Side-chain requirements of a minibinder against Wag31

The binder covers a largely helical surface of the cell wall synthesis protein Wag31 from Mycobacteriales, where a hydrophobic patch lies beside a cluster of acidic side chains.

Target sequence: MSKWSAIWGRPKNQPASASPGRPVGHLSAGDIDNVAFAKPPIGQRGYNMDEVDSFLAVVAGRFRDDPNAAGIAPADIRNVAFSKPPLGQRGYNEDEVDAFLELCAAELGRRLQEG

Starting binder, 93 residues: SLFLFSLSMAIVRKYKERAREALAREGPAAAPEILERALRGAVRELRRALRELGADPETIRVHVAAVLVAFPRLPRRYLSEEEVREIYRRVLQ

Computed backbone of the complex, before any changes:
């Protein structure tokens, strides 16, 4: 379970927006394919980039699949763990990866509720 | 669109820098107050920016959540997870 799950447990059954032409804020599989992350801060190694990239490919695939098909769930995204990069390689900024994964989990949750 | 994610991370970087500077001035005993102040500023600025961009309430809520996830590296050094959750609860009320 995500260490931050209490923050994400706010009411989920809000009325759907009735605004037509509201394209802003919906994360797409293409967005997941194209995301870029900052370097880790000085003194931190960050997350292993190959592991993050591989996991994001799984998430993008899930976004493209039928919501009713078996696959990863929002909790899987929130609970993923990554190792440090190999020696001599830079990693991705952990906080940015964690924030982006929360966007992914929220959007997958929205899609699964619509299905 | 990745624009909202990029904006959110720019706001996070800004307020984390302010928090880091405040910790250097005020010391680690002030960490709860510094974290709460930084989070309130970041959330307020993010909500304003997303409203100006026309984001709907759910999109705003999700990006606020993402910003809050991006702050917690301070907790591992100075605050327990329970203390951080309580601060987040107060900020989100």
């Amino acid at each position: 379970m995500s260490k931050w799950s209490a923050i994400w447990g706010r009411p989920k059954n809000q009325p759907a927006s009735a605004s037509p032409g509201r394209p802003v804020g919906h994360l797409s599989a293409g967005d997941i394919d194209n995301v870029a992350f900052a370097k880790p801060p000085i003194g931190q190694r960050g997350y292993n980039m190959d592991e993050v990239d591989s996991f994001l490919a799984v998430v993008a695939g899930r976004f493209r699949d039928d919501p009713n098909a078996a696959g990863i769930a929002p909790a899987d995204i929130r609970n993923v763990a990554f190792s440090k990069p190999p020696l001599g390689q830079r990693g991705y900024n952990e906080d940015e990866v964690d924030a982006f994964l929360e966007l992914c989990a929220a959007e997958l949750g929205r899609r699964l509720q619509e299905g | 669109s990745l624009f909202l994610f990029s904006l959110s991370m720019a706001i996070v970087r800004k307020y984390k820098e302010r928090a880091r500077e405040a910790l250097a001035r005020e010391g680690p005993a002030a960490a709860p107050e510094i974290l709460e102040r930084a989070l309130r500023g970041a959330v307020r600025e993010l909500r304003r920016a997303l409203r100006e961009l026309g984001a709907d309430p759910e999109t705003i809520r999700v990006h606020v959540a993402a910003v809050l996830v991006a702050f917690p590296r301070l907790p591992r050094r100075y605050l327990s997870e329970e203390e951080v959750r309580e601060i987040y609860r107060r900020v989100l009320q």

The patch includes target Val35, Phe37, Ala99, Phe100 and Leu103, and the cluster comprises Glu94, Asp95, Glu96 and Asp98. Binder helices 1 and 3 span both, while helix 4 lies near target Ile7. All structures and outcomes here come from comparing computed models, not from measurement. Each trial mutates the best design so far, called the parent.

1. A66F replaces a helix 3 alanine that rests against target Ala99 and Leu103. The variant is predicted to bind far less strongly than the parent. It cannot be placed reliably on the target, which suggests that a space suited to a methyl group cannot hold a phenyl ring.

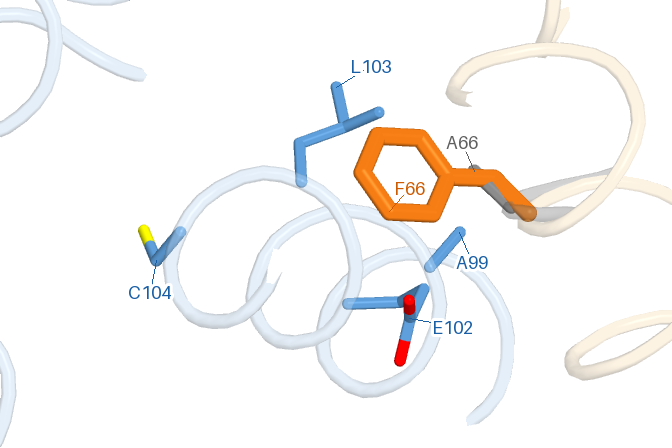
A66F laid onto the parent's pose, with the old side chain gray, the new one orange, and target Ala99, Glu102 and Leu103 blue. Only one of the repeated predictions is pictured each time, with dashes for its possible hydrogen bonds; the description keeps to bonds found in a majority of the models.

2. R85W changes a helix 4 arginine that only grazes target Ala6. Predicted binding is essentially unchanged, and the parent is kept. The tryptophan meets target Trp8 while binder Leu4 loses target Val24, so one hydrophobic contact may offset the other.

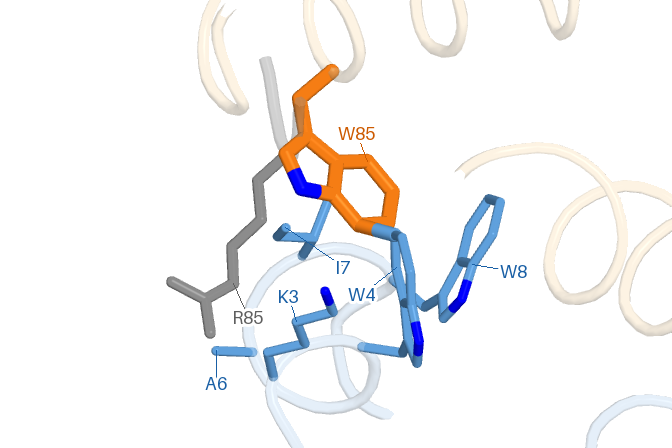
R85W beside target Ala6, Ile7 and Trp8.

3. F5R/A55L/E81L alters Phe5 of helix 1, which nestles into the hydrophobic patch, loop residue Ala55, which brushes target Val24, and Glu81 of helix 4, which has no lasting contact. Introduced into the parent, these mutations produce a large loss in predicted binding. No dependable pose emerges. Burying a charge in place of Phe5 is the likeliest cause, although it is not tested alone.

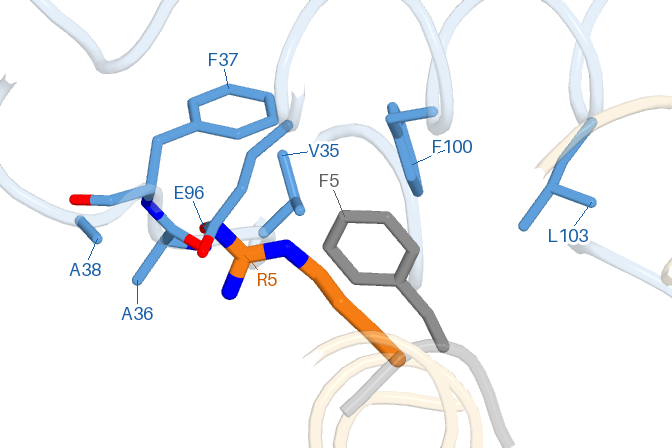
F5R laid onto the parent's pose, among target Val35, Phe37, Phe100 and Leu103.

4. The binder is changed by Y88M, at a helix 4 tyrosine lying against target Ile7. What follows for modelled binding is no net effect, and the parent stays. The pose shifts and the methionine finds no steady partner, so the tyrosine's contact appears dispensable here.

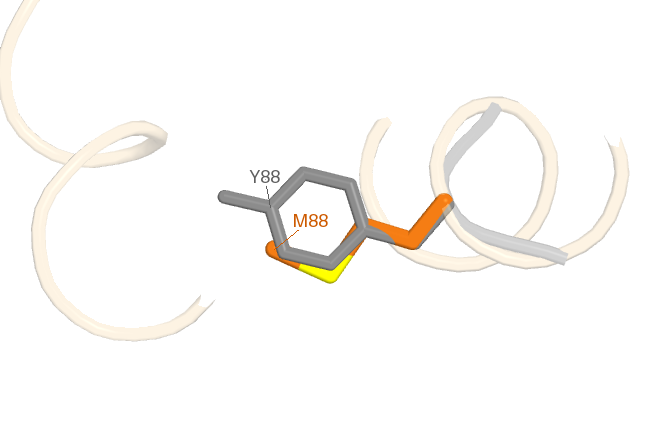
Y88M, with the parent laid onto the new pose and no target residue near enough to draw.

5. M9E/V84E/L92Y replaces Met9 of helix 1, which leans on target Glu96 and Ala99, and two helix 4 residues without stable target contacts. Predicted binding goes down sharply. The complex is poorly defined. Glu9 could repel target Glu96, but the helix 4 mutations might also disturb the binder's own fold.

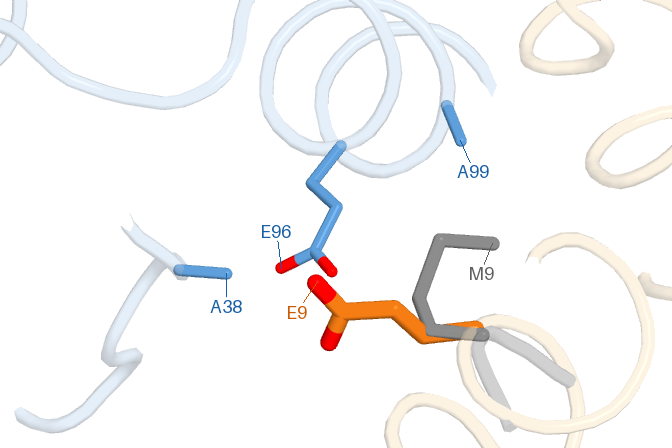
M9E laid onto the parent's pose, near target Ala38, Glu96 and Ala99.

6. M9Y changes only that methionine, next to target Glu96 and Ala99. The variant is expected to bind less strongly. Its placement is again uncertain; a flexible, uncharged chain may fit this edge of the patch better than a rigid ring or an acid.

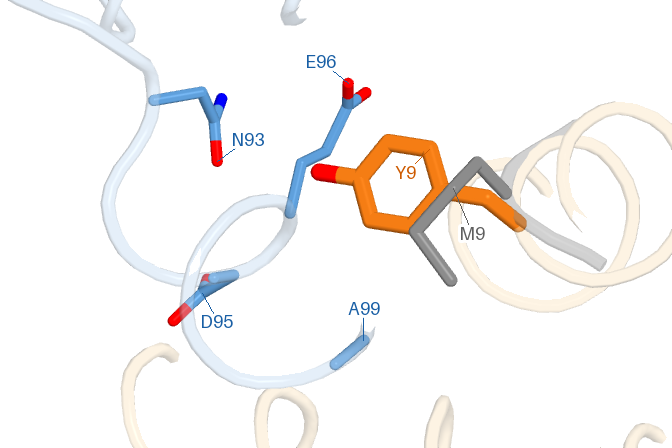
M9Y laid onto the parent's pose, near target Asp95, Glu96 and Ala99.

7. K16Q replaces a helix 1 lysine that forms a salt bridge with target Asp95. Computed binding is level with that of the parent, which is retained. In a shifted pose the glutamine hydrogen bonds to the same aspartate, suggesting that a neutral donor suffices.

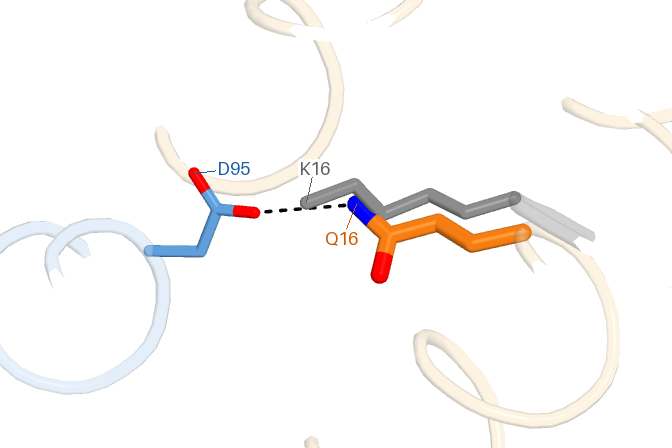
K16Q beside target Asp95.

8. R73I removes a helix 3 arginine that hydrogen bonds to target Tyr47 and forms salt bridges with Glu94, Asp95 and Asp98. The mutation produces no net change in predicted binding and is not adopted. The pose moves and the isoleucine makes no persistent contact. The contacts do not explain why losing this network costs so little.

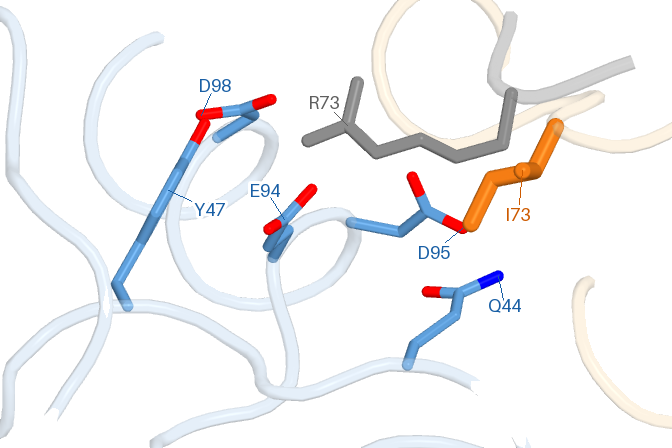
R73I with target Tyr47, Glu94, Asp95 and Asp98.

9. The binder is changed by R76M, at a helix 3 position with no regular target partner. No net effect on binding is predicted, so the parent stands. The methionine is likewise unengaged. Elsewhere, binder Leu68 gains target Trp8 and binder Leu4 loses target Val24, possibly an even exchange.

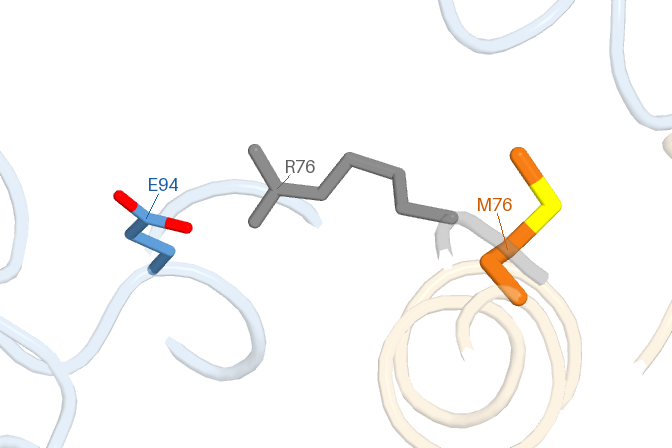
R76M near target Glu94.

10. S1P/A66F/Y88F alters the terminal Ser1, which skims target His26 and Asp31, Ala66, set against target Ala99 and Leu103, and Tyr88, against target Ile7. Modelled binding falls steeply. No trustworthy pose results. Since A66F alone behaves similarly, crowding at position 66 could account for this, leaving the other mutations unresolved.

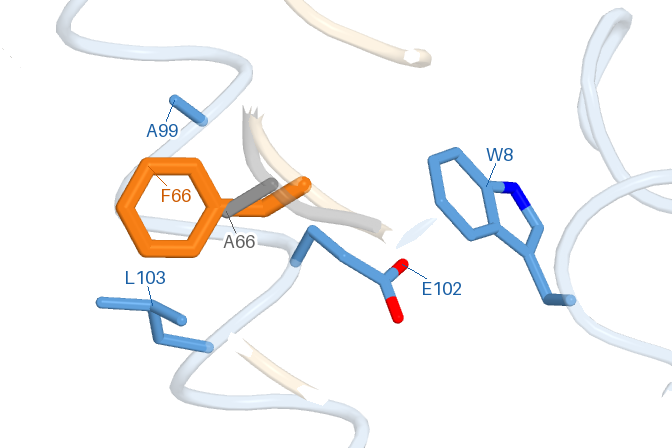
A66F laid onto the parent's pose, with target Trp8, Ala99, Glu102 and Leu103.

11. K16H/H63W/A66K changes the lysine paired with target Asp95 and two helix 3 residues that touch target Leu103, with Ala66 also meeting Ala99. The variant is predicted to bind far less strongly. Its position on the target is unclear. A long, charged side chain at 66 plausibly fits no better than phenylalanine, though the other mutations may contribute.

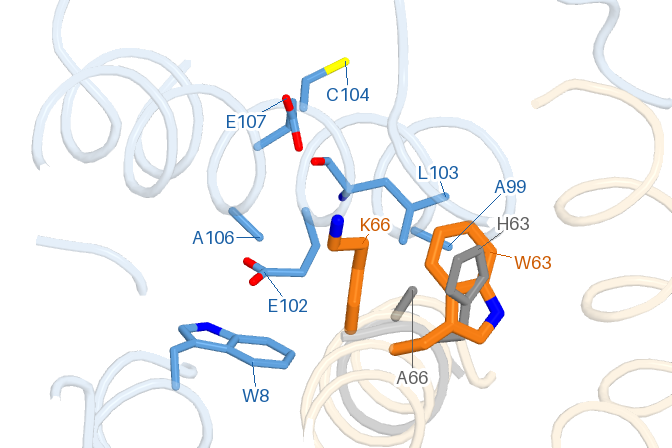
A66K and H63W laid onto the parent's pose, near target Ala99, Leu103 and Ala106.

12. P72L replaces a helix 3 proline that has no sustained contact with the target. Predicted binding is greatly improved, and the variant becomes the parent. The pose shifts, Leu72 settles against target Ile7, and binder Leu4 leaves target Val24. The gain may reflect the new hydrophobic contact, perhaps helped by a more regular helix, since proline lacks the backbone NH used in helical hydrogen bonds.

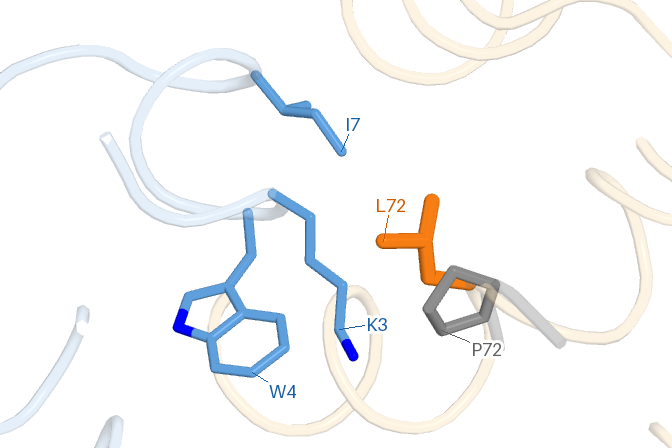
P72L beside target Lys3, Trp4 and Ile7.

13. R73K exchanges the arginine that still engages target Tyr47, Glu94, Asp95 and Asp98. Introduced into the new parent, it produces a loss in predicted binding. Lysine keeps the other polar contacts but gives up the Asp95 salt bridge and the packing against Glu94. Its amine may span the cluster less well than a guanidinium group, but because isoleucine is tolerated in the earlier parent, any need for arginine seems to depend on context.

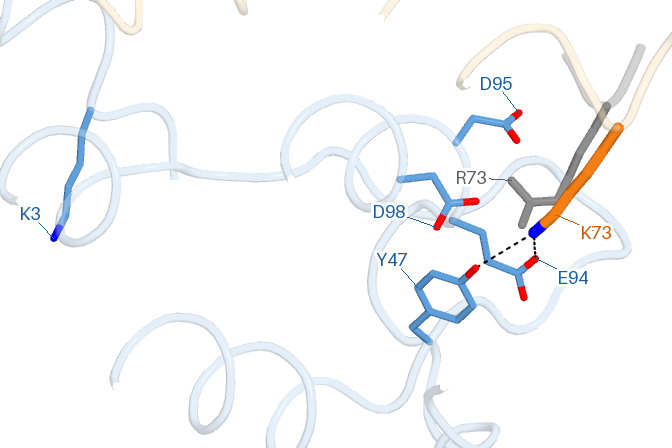
R73K with target Tyr47, Glu94, Asp95 and Asp98.

14. The binder is changed by L2I, at a helix 1 leucine tucked against target Asp31, Asn34, Val35 and Phe100. The predicted consequence is impaired binding. Isoleucine retains Val35 and Phe100 and makes a backbone hydrogen bond to Asp31, but no longer packs against Asp31 or Asn34. Branching closer to the backbone probably fills this site less well.

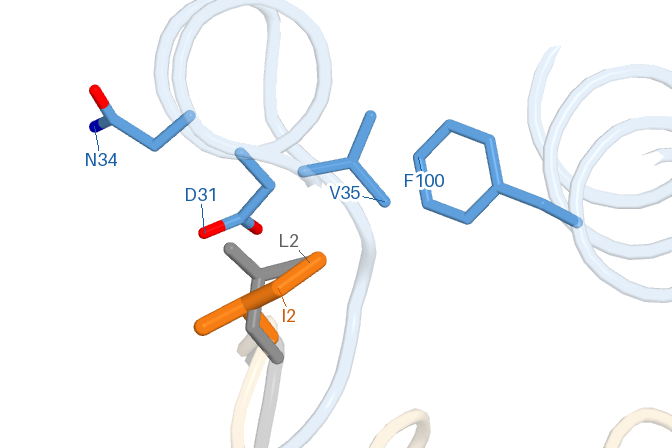
L2I among target Asp31, Asn34, Val35 and Phe100.

15. L72K replaces the leucine that adjoins target Ile7. Computed binding goes down. In the altered pose the lysine has no steady partner, and binder Tyr88 also loses Ile7. Lysine suits a helix too, so leucine's advantage seems to involve its hydrophobic surface and not merely the removal of proline.

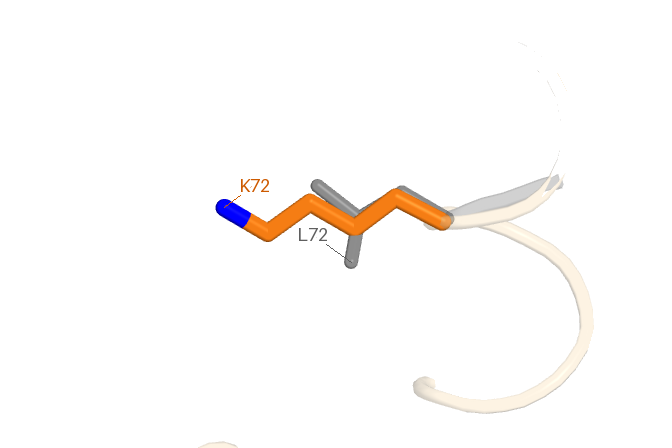
L72K, with the parent laid onto the new pose and no target residue near enough to draw.

16. A10D/E58W/R61S changes Glu58 of helix 3, which in this parent only brushes target Pro15, along with Ala10 of helix 1 and Arg61 of helix 3, neither in steady target contact. The variant is predicted to bind more strongly and becomes the parent. Trp58 spreads across target His26, Ala106, Glu107 and Arg110, while Asp10 and Ser61 remain unengaged. The broad indole ring is a plausible source of the gain, but no variant isolates it.

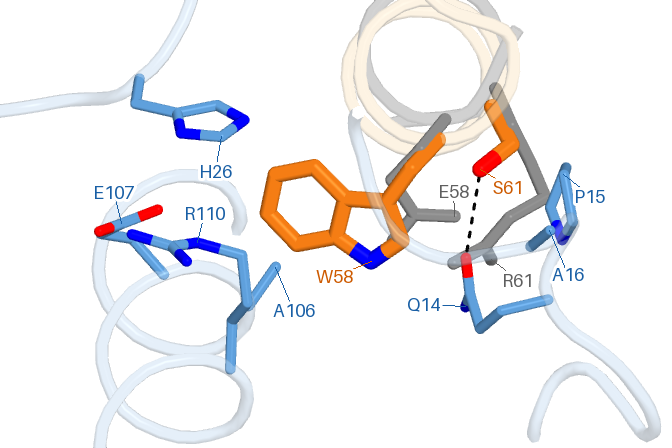
E58W and R61S, with target His26, Ala106, Glu107 and Arg110.

17. A55L/W58Y/L68G alters that tryptophan, together with Ala55 and helix 3 residue Leu68, which lightly touch target Val24 and Trp8 respectively. Predicted binding is greatly weakened relative to the parent. Tyr58 keeps target Arg110 and hydrogen bonds to the Ala106 backbone, but loses His26 and Glu107. Leu55 still grazes Val24, Gly68 has no stable contact, binder Ala65 loses target Trp8, and binder Leu4 gains target Gly25. The smaller ring and a helix loosened by glycine could both contribute.

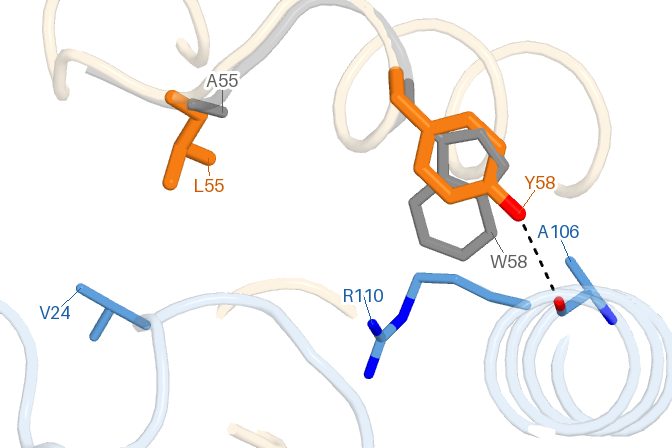
W58Y and A55L near target Val24, Ala106 and Arg110, with the parent laid onto the new pose.

The best design overall comes from trial 16 and carries A10D/E58W/R61S/P72L. It is predicted to bind far better than the starting design, with a confidently modelled interface.

Final sequence: SLFLFSLSMDIVRKYKERAREALAREGPAAAPEILERALRGAVRELRRALRELGADPWTISVHVAAVLVAFLRLPRRYLSEEEVREIYRRVLQ

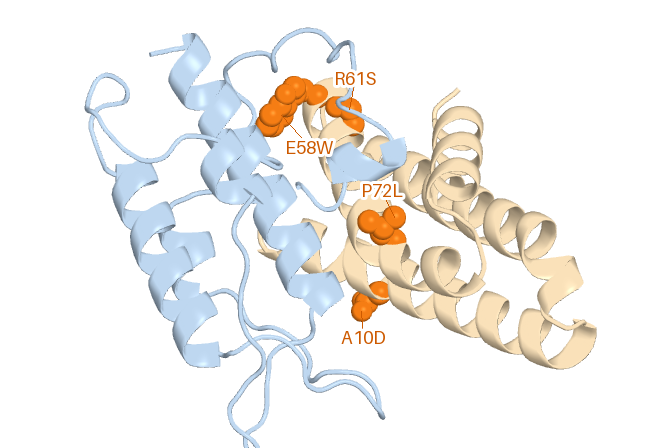
The whole final complex, with the target pale blue, the binder pale orange and the side chains that differ from the start as orange spheres.

The predictions favor a closely fitted hydrophobic center, with binder Leu2, Phe5 and Met9 on helix 1 and Val62, His63 and Ala66 on helix 3 covering the patch. Leucine is preferred to isoleucine at 2, methionine to tyrosine at 9, and a small side chain at 66. The clearest gain comes from leucine at 72, although its contact with target Ile7 does not persist in the final model, where binder Arg85 meets Ile7 and binder Ala65, Tyr88 and Leu92 gather at target Trp8. Large aromatics at 5 and 58 also appear favored, on evidence from combined mutations only.

Along the acidic cluster, the models pair binder Arg13, Lys16 and Arg73 with target carboxylates. Glutamine serves equally at 16 in the starting design, and arginine outperforms lysine at 73 once Leu72 is present. The predictions argue against bulk at 66 and proline or lysine at 72 and, more tentatively, against charge at 5 or 66, an acid at 9, and glycine within helix 3.